Researcher: What sort of surface does this antibody Fv cover on its target, a phosphoribosyltransferase domain-containing protein from Chloroflexota?

The target sequence is: MCSGCRVERPRFYALRAWAVFDEPVQSALHKLKYRRDISMGEAIASQMIPFVKNLNWQIDLVIPIPLSKPRLKERGYNQVAMIAKPLAMALGLQYAPHELARQKATRTQVGLSRVDRRANVRGAFCAGSGVKDRSVLIMDDVSTTGSTLSAGAEALYSAGARQVYALTVARALPHHDLRQV

The starting Fv is: VH: DVQLQESGPSLVKPSQTLSLTCSVTGDSIRYEAWSWIRKFPGNRLEYMGYVNAYGNTKYNPSLKSRISITRDTSKNQYYLDLNSVTTEDTATYYCANGRFSYWGQGTLVTVSA VL: DIVLTQSPATLSVTPGNSVSLSCRASQSVGNFLHWYQQKSHESPRLLIKYASTLESGIPSRFSGSGSGTDFTLSINSVETEDFGMYFCQQYNASPSTFGGGTKLEIK

Predicted complex (target, then binder):
Amino acid sequence: MCSGCRVERPRFYALRAWAVFDEPVQSALHKLKYRRDISMGEAIASQMIPFVKNLNWQIDLVIPIPLSKPRLKERGYNQVAMIAKPLAMALGLQYAPHELARQKATRTQVGLSRVDRRANVRGAFCAGSGVKDRSVLIMDDVSTTGSTLSAGAEALYSAGARQVYALTVARALPHHDLRQV
Amino acid sequence: DVQLQESGPSLVKPSQTLSLTCSVTGDSIRYEAWSWIRKFPGNRLEYMGYVNAYGNTKYNPSLKSRISITRDTSKNQYYLDLNSVTTEDTATYYCANGRFSYWGQGTLVTVSA
Amino acid sequence: DIVLTQSPATLSVTPGNSVSLSCRASQSVGNFLHWYQQKSHESPRLLIKYASTLESGIPSRFSGSGSGTDFTLSINSVETEDFGMYFCQQYNASPSTFGGGTKLEIK
Repeated sequence: MCSGCRVERPRFYALRAWAVFDEPVQSALHKLKYRRDISMGEAIASQMIPFVKNLNWQIDLVIPIPLSKPRLKERGYNQVAMIAKPLAMALGLQYAPHELARQKATRTQVGLSRVDRRANVRGAFCAGSGVKDRSVLIMDDVSTTGSTLSAGAEALYSAGARQVYALTVARALPHHDLRQV
Repeated sequence: DVQLQESGPSLVKPSQTLSLTCSVTGDSIRYEAWSWIRKFPGNRLEYMGYVNAYGNTKYNPSLKSRISITRDTSKNQYYLDLNSVTTEDTATYYCANGRFSYWGQGTLVTVSA
Repeated sequence: DIVLTQSPATLSVTPGNSVSLSCRASQSVGNFLHWYQQKSHESPRLLIKYASTLESGIPSRFSGSGSGTDFTLSINSVETEDFGMYFCQQYNASPSTFGGGTKLEIK
């Protein structure tokens, strides 16, 4: 326990989304994801700068959620990195994509959950030693349930990260207009 | 429009501290990183370091702790101090934002006895 | 430190012709490579960011390509205002570093 208080280490400290997954954000993310529109990633990052700064999070490094090897081979690039790199550069934060990687989940946890293939991400990641005692911003493009980010955060904490914050470009909710900005 | 302007002495004696100010107008400096870059005679550019959006700094190791970059968000200014200068520190000094989309006009500082 | 080697050191060209400038990194910088123009008595002007993205306000005759270690800045139909120094910069590894520059001059 820490001296002076009892502090529990959460899976991540907070999760925030910049926007609701709707137009024009939906079309922008589609172009980034499927058309390798690098300038769109920089444009999104530029719009997110004041939002991220005003969260008042103490961030040491920025890490995008890594693609799986089949997805990276199919696509050739990580669309989240195209937002995360320019954002880190603008804020003057260390960009460290190699500190989180996907791994084959066969030897980690017995998948007790009735979880579908998308939610079967527990134990899917490993983190490098460079995150030890560091505050990490983990990023993804769209959040639905946050399960991928939670699995990434779990790996980061297992490697000794001090704090993990989660950020997505958009939050998707089914059949509802949540244009709360 | 964002504008950056360097100010400070044009002549500094060896062993003294070179002190420069970058004044920023058109946006708050609290949102981004802010850098210092210098250009030596002969057109060689050197990245010196930055103060980030959170007030933390990172410096080129070549400057061996002679460098200090600070900011004052209430004045919308950030600063360069370079200690123990020699004639090899004669250069044009530039301030720039973290994405390098805005640069100051540059200020020539000559280090001479 | 990552060394950026620009070639040629000087390139003489007649206005209207097209040119390509090379920047080679001593190790991979991914796409964290920027291109600048600097004319006499002016500050550096960002032309290309992230290897291939044209900065707002830069004429479309400028383009960038490459990734990893080998990068190219291309200027189609050089105009008289394009003469000056061109620098590449990597911001992938600390410290950020610049190339030695290519001088583009009138033939």

Modeller: It covers helical stretches and the loops beside them, a mix of charged side chains, nonpolar patches and exposed backbone. All structures and outcomes here are computed rather than measured, with binding predicted from a model's assessment of the interface. Numbering is sequential along each chain, not by an antibody scheme, and antibody residues are marked heavy or light.

At the start, the heavy chain lies over target S46, P50, K53 and the stretch from M89 to L93. The light chain meets target S39, E42, K85, P86, M89 and Y95. Each trial is compared with the baseline, the best design so far.

Researcher: How does heavy Y50N/R99N fare?

Modeller: It ranks far lower, so the baseline stays. Heavy Y50 in CDR-H2 rests against target G92 and hydrogen bonds to its backbone, while heavy R99 in CDR-H3 bonds to target S46 and contacts A90. Heavy N50 holds no lasting contact, and heavy N99 only grazes target M89. Heavy N52 also loses its bond to target G92, and the light chain's contacts shift. Asparagine may be too short at either position, but the pair doesn't separate their effects.

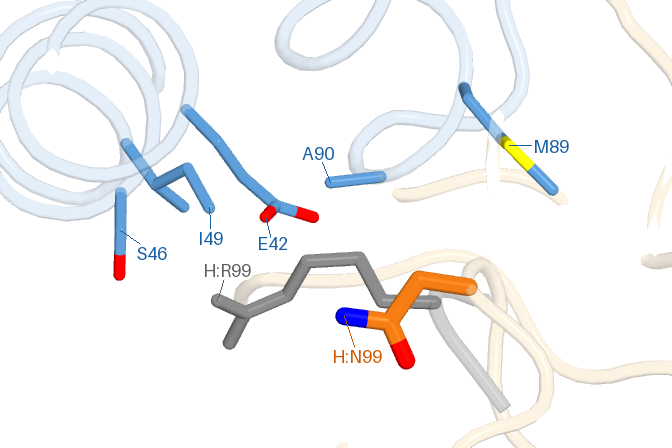
Heavy R99N is shown near target S46, M89 and A90, with the old side chain gray, the new one orange and target residues blue. In every panel, a dashed line is a polar contact in that particular model; the text follows the consensus of the predictions, so the two can differ.

Researcher: What about heavy E32W/R99K?

Modeller: That pair ranks far lower and is dropped. Heavy E32 in CDR-H1 only brushes target I49 and A90 beforehand, and the variant has no reliable placement from which to read new contacts. Lysine keeps the positive charge but lacks arginine's broad hydrogen-bonding group, and tryptophan adds considerable bulk. Either could be responsible.

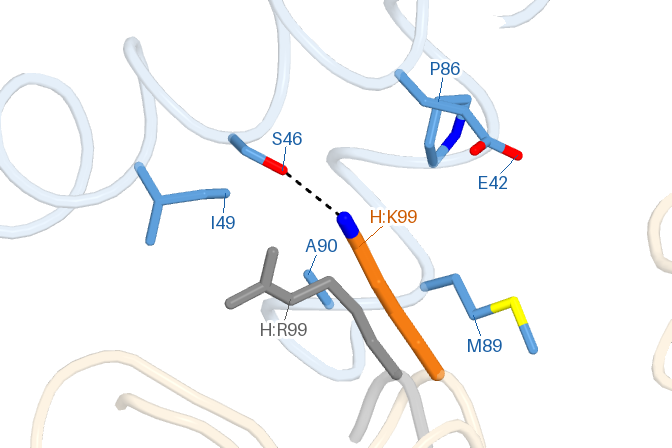
Heavy R99K is shown with target E42, S46, M89 and A90.

Researcher: And light F32Y, in CDR-L1?

Modeller: It ranks lower, leaving the baseline unchanged. The phenylalanine lies against target K85 and Y95. With tyrosine, the antibody sits differently: the new residue contacts target D60 and hydrogen bonds to its backbone and to target Q94. New hydrogen bonds need not improve a design when they come with a different overall fit.

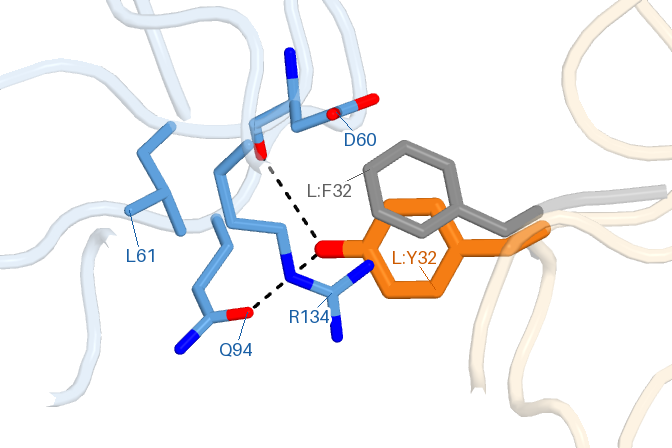
Light F32Y is shown near target D60 and Q94, with the old binder laid onto the new pose.

Researcher: What does heavy Y54L do?

Modeller: The design ranks far lower and is set aside. This CDR-H2 tyrosine rests on target K53 and L93, whereas the leucine variant cannot be placed with confidence. A flat ring plausibly covers the hydrocarbon parts of those side chains better than a shorter, branched group can.

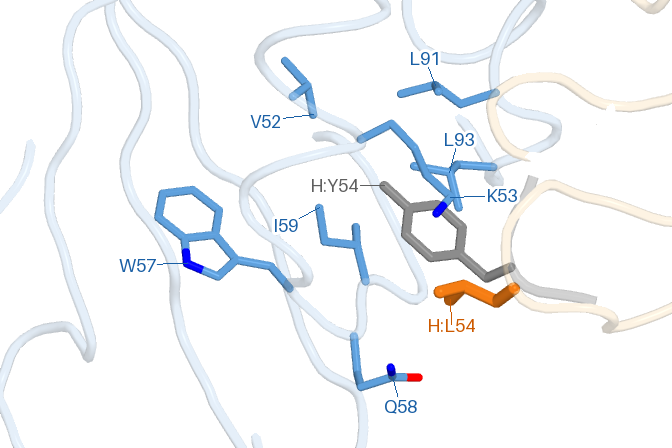
Heavy Y54L is shown near target K53 and L93, with the variant laid onto the earlier design's pose.

Researcher: How about heavy N56R with light G30N?

Modeller: Together they rank higher, and both enter the baseline. Neither original residue has a stable target contact. Heavy R56, in CDR-H2, now hydrogen bonds to the backbone of target I59, in a loop, while light N30 in CDR-L1 still has no steady partner. Arginine's length and donor groups suit reaching a backbone carbonyl, which is a plausible explanation, though neither substitution is tested alone.

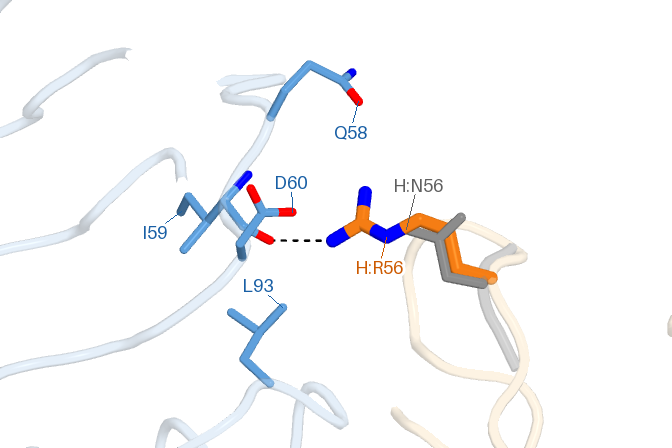
Heavy N56R is shown beside target Q58, I59 and D60.

Researcher: Where does heavy A33M land?

Modeller: It ranks lower, so alanine stays. Both versions of this CDR-H1 residue make a backbone-to-backbone hydrogen bond with target A90. Methionine adds contact with target G92, but heavy Y50 loses its bond to that glycine's backbone. The longer side chain seems to gain its contact at a neighbour's expense.

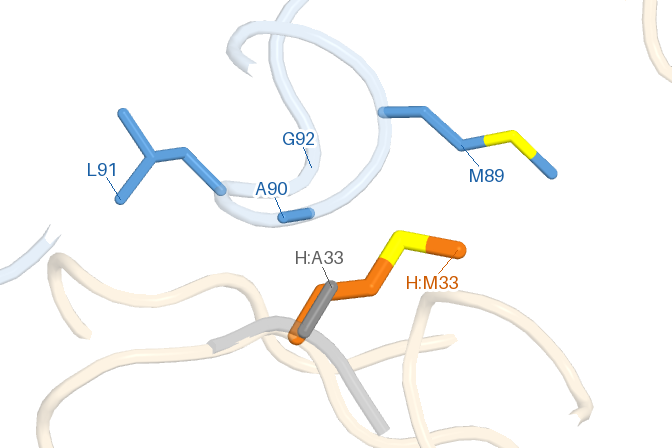
Heavy A33M is shown with target M89, A90, L91 and G92.

Researcher: What happens with light Y91F, in CDR-L3?

Modeller: This substitution ranks higher and is carried forward. The tyrosine contacts target M89. Phenylalanine keeps that contact, adds packing against target K85, and hydrogen bonds to that lysine through its own backbone. Only a hydroxyl is removed, so I infer that the ring settles more comfortably against this helix without it.

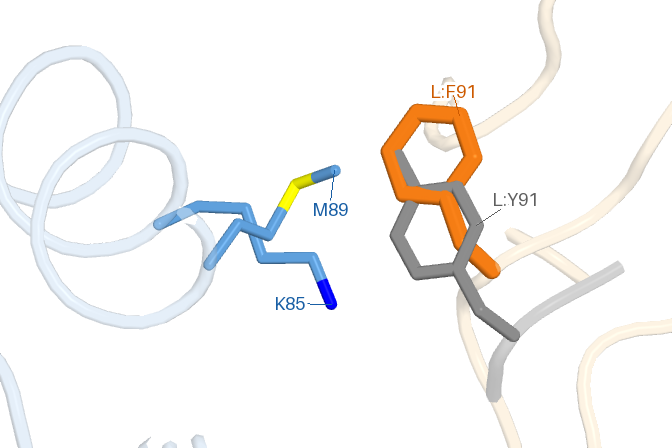
Light Y91F is shown with target K85 and M89.

Researcher: And heavy R30S?

Modeller: The ranking is essentially level, and the baseline keeps arginine. Either residue at this CDR-H1 position only skims target K53. Losing both length and charge to so little effect suggests that the side chain is peripheral.

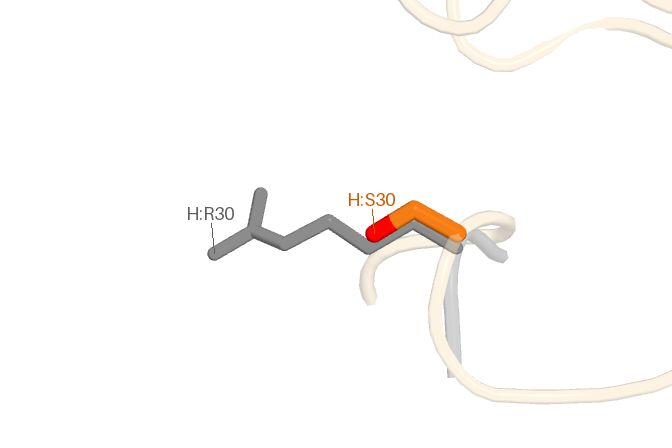
Heavy R30S is shown with no target residue close enough to draw.

Researcher: What comes of heavy K58S with light F32Y?

Modeller: The combination ranks higher and becomes the baseline. Heavy position 58, in CDR-H2, has no persistent target contact before or after. Light Y32 lies against target K85 and Y95, just as the phenylalanine does. Elsewhere, light T53 gains contact with target I38, and light Y50 loses target P86.

These contacts don't clearly explain the gain. Light F32Y alone ranks lower in the starting design, so its effect may depend on the surrounding substitutions, or heavy K58S may help indirectly.

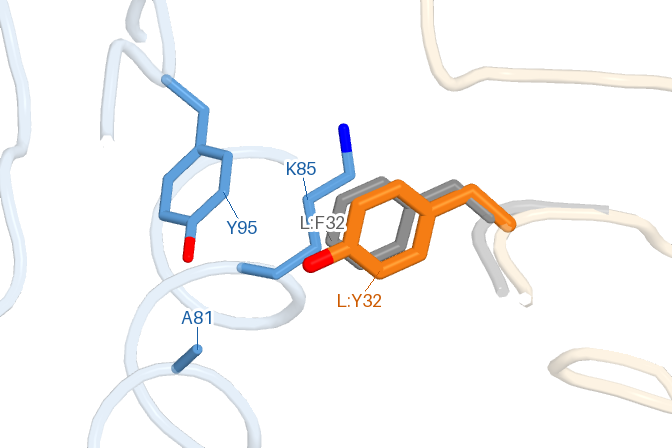
Light F32Y is shown beside target A81, K85 and Y95.

Researcher: How does heavy Y54F with light N31W compare?

Modeller: It ranks about the same, and neither is kept. Heavy F54 preserves the contacts with target K53 and L93, which, alongside the leucine result, suggests that the ring matters more than the hydroxyl. Light N31 in CDR-L1 only grazes target R36 and I38 in this baseline, and tryptophan packs against that arginine. Light S52 gains a hydrogen bond to target R36, but light Y32 loses target Y95, so gains and losses may cancel.

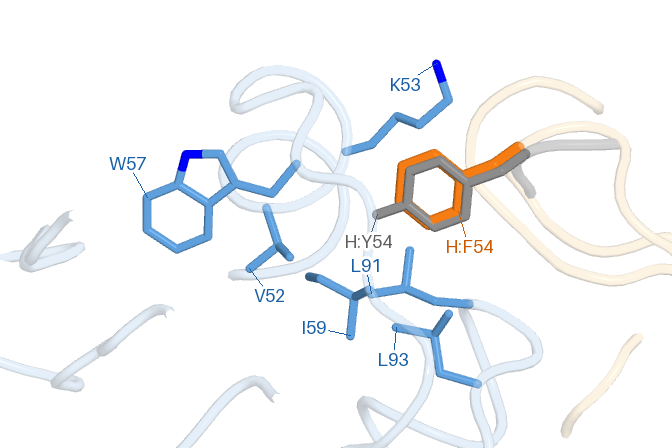
Heavy Y54F is shown among target V52, K53, W57 and L93.

Researcher: What is the result for heavy E32G/R99E?

Modeller: It ranks far lower and is discarded. In the baseline, heavy E32 rests against target I49, and heavy R99 bonds to target S46 while lying across M89 and A90. The variant has no dependable pose. Glycine removes a side chain and may loosen CDR-H1, while glutamate at heavy 99 shortens the reach and could be repelled by nearby target E42. The trial cannot apportion the loss.

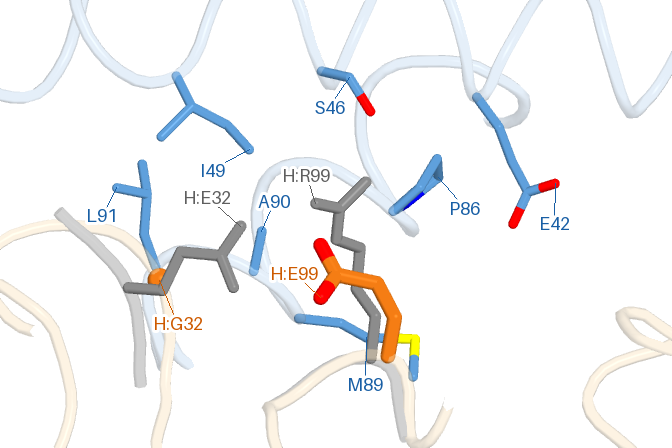
Heavy E32G/R99E is shown near target E42, S46, I49 and A90, with the variant laid onto the earlier design's pose.

Researcher: And heavy R56H with light Y32F?

Modeller: This one ranks lower, so the baseline holds. Histidine loses the arginine's bond to the target I59 backbone and finds no steady replacement, perhaps because it is shorter. Light F32 no longer holds the tyrosine's contacts with target K85 and Y95. The antibody shifts, and light Y50 and T53 both leave target I38. Since phenylalanine does reach target K85 and Y95 in earlier designs, the missing hydroxyl is not a sufficient explanation by itself.

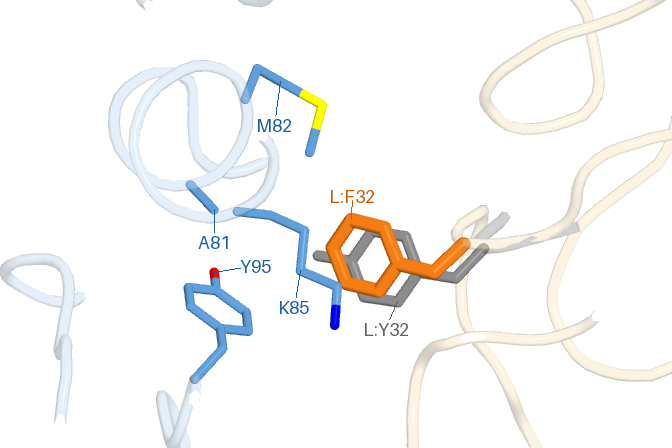
Light Y32F is shown with target A81, M82, K85 and Y95.

Researcher: How does heavy A33V/G98E do?

Modeller: It ranks far lower than the baseline and is not adopted. Beforehand, heavy A33 bonds to the backbone of target A90, and heavy G98 in CDR-H3 just brushes target M89. Afterwards the antibody takes a different pose, with heavy V33 against target R162 and Q163, and heavy E98 skimming those residues and target Y165. The original site may lack room for one or both larger side chains.

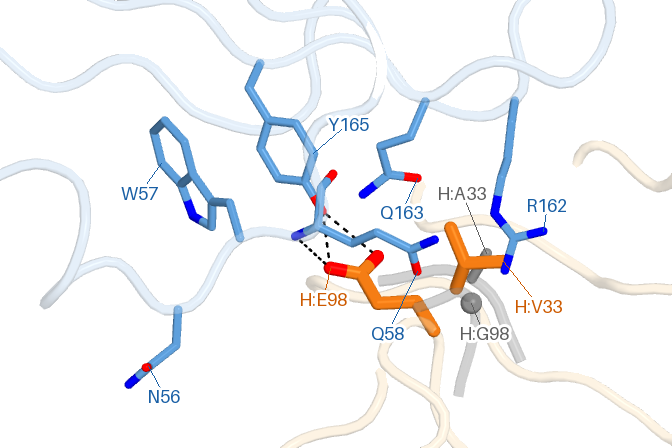
Heavy A33V/G98E is shown near target R162, Q163 and Y165, with the old binder laid onto the new pose.

Researcher: What about heavy N52Y?

Modeller: That substitution ranks far lower, and asparagine stays. Heavy N52 in CDR-H2 sits against target G92 and hydrogen bonds to its backbone. With tyrosine, no trustworthy arrangement emerges. The target's glycine allows a close approach that probably suits a compact amide and leaves little space for a ring.

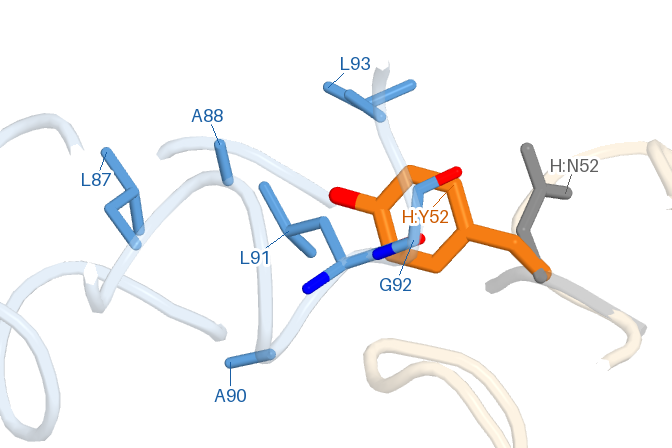
Heavy N52Y is shown near target L91, G92 and L93, with the variant laid onto the earlier design's pose.

Researcher: Which design is best overall?

Modeller: The one carrying heavy N56R/K58S and light G30N/F32Y/Y91F. It ranks far higher than the start, and its interface is predicted with confidence.

Its sequence is: VH: DVQLQESGPSLVKPSQTLSLTCSVTGDSIRYEAWSWIRKFPGNRLEYMGYVNAYGRTSYNPSLKSRISITRDTSKNQYYLDLNSVTTEDTATYYCANGRFSYWGQGTLVTVSA VL: DIVLTQSPATLSVTPGNSVSLSCRASQSVNNYLHWYQQKSHESPRLLIKYASTLESGIPSRFSGSGSGTDFTLSINSVETEDFGMYFCQQFNASPSTFGGGTKLEIK

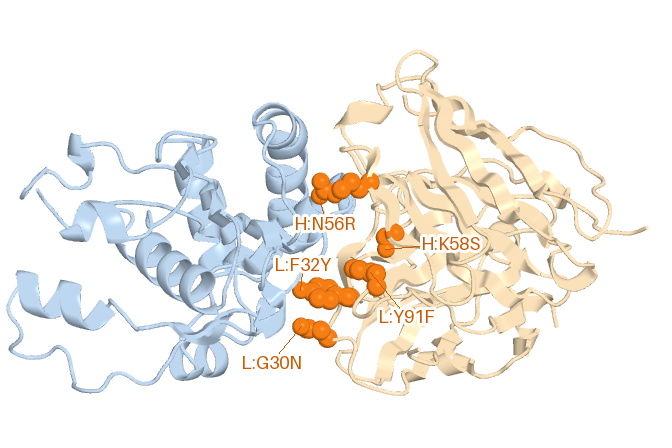
The whole final complex is shown with the target pale blue, the binder pale orange and the side chains that differ from the start as orange spheres.

Researcher: So what does this target want from a binder?

Modeller: The predictions favor a close fit to the target backbone from A90 to G92, where a helix gives way to a loop. Heavy A33 and A53 bond to it through their own backbones, and heavy Y50 and N52 add hydrogen bonds to target G92. They also favor an aromatic ring at heavy 54, against target K53 and L93, and long arginines at heavy 56 and 99, reaching target I59 and S46, although the evidence for both arginines comes from paired substitutions.

On the light side, the favored design puts phenylalanine at 91 against target K85 and M89, and a ring at 32 against target K85 and Y95, where the merit of tyrosine appears to depend on context. Heavy Y31 on target P50 and K53, heavy F100 on target M89, and the salt bridge from light K49 to target E42 also support the modelled interface, but go untested.

The predictions argue against added bulk at heavy 33 or 52 and against leucine at heavy 54. Less directly, they discourage replacing heavy R99, shortening heavy Y50 or R56, and enlarging heavy G98.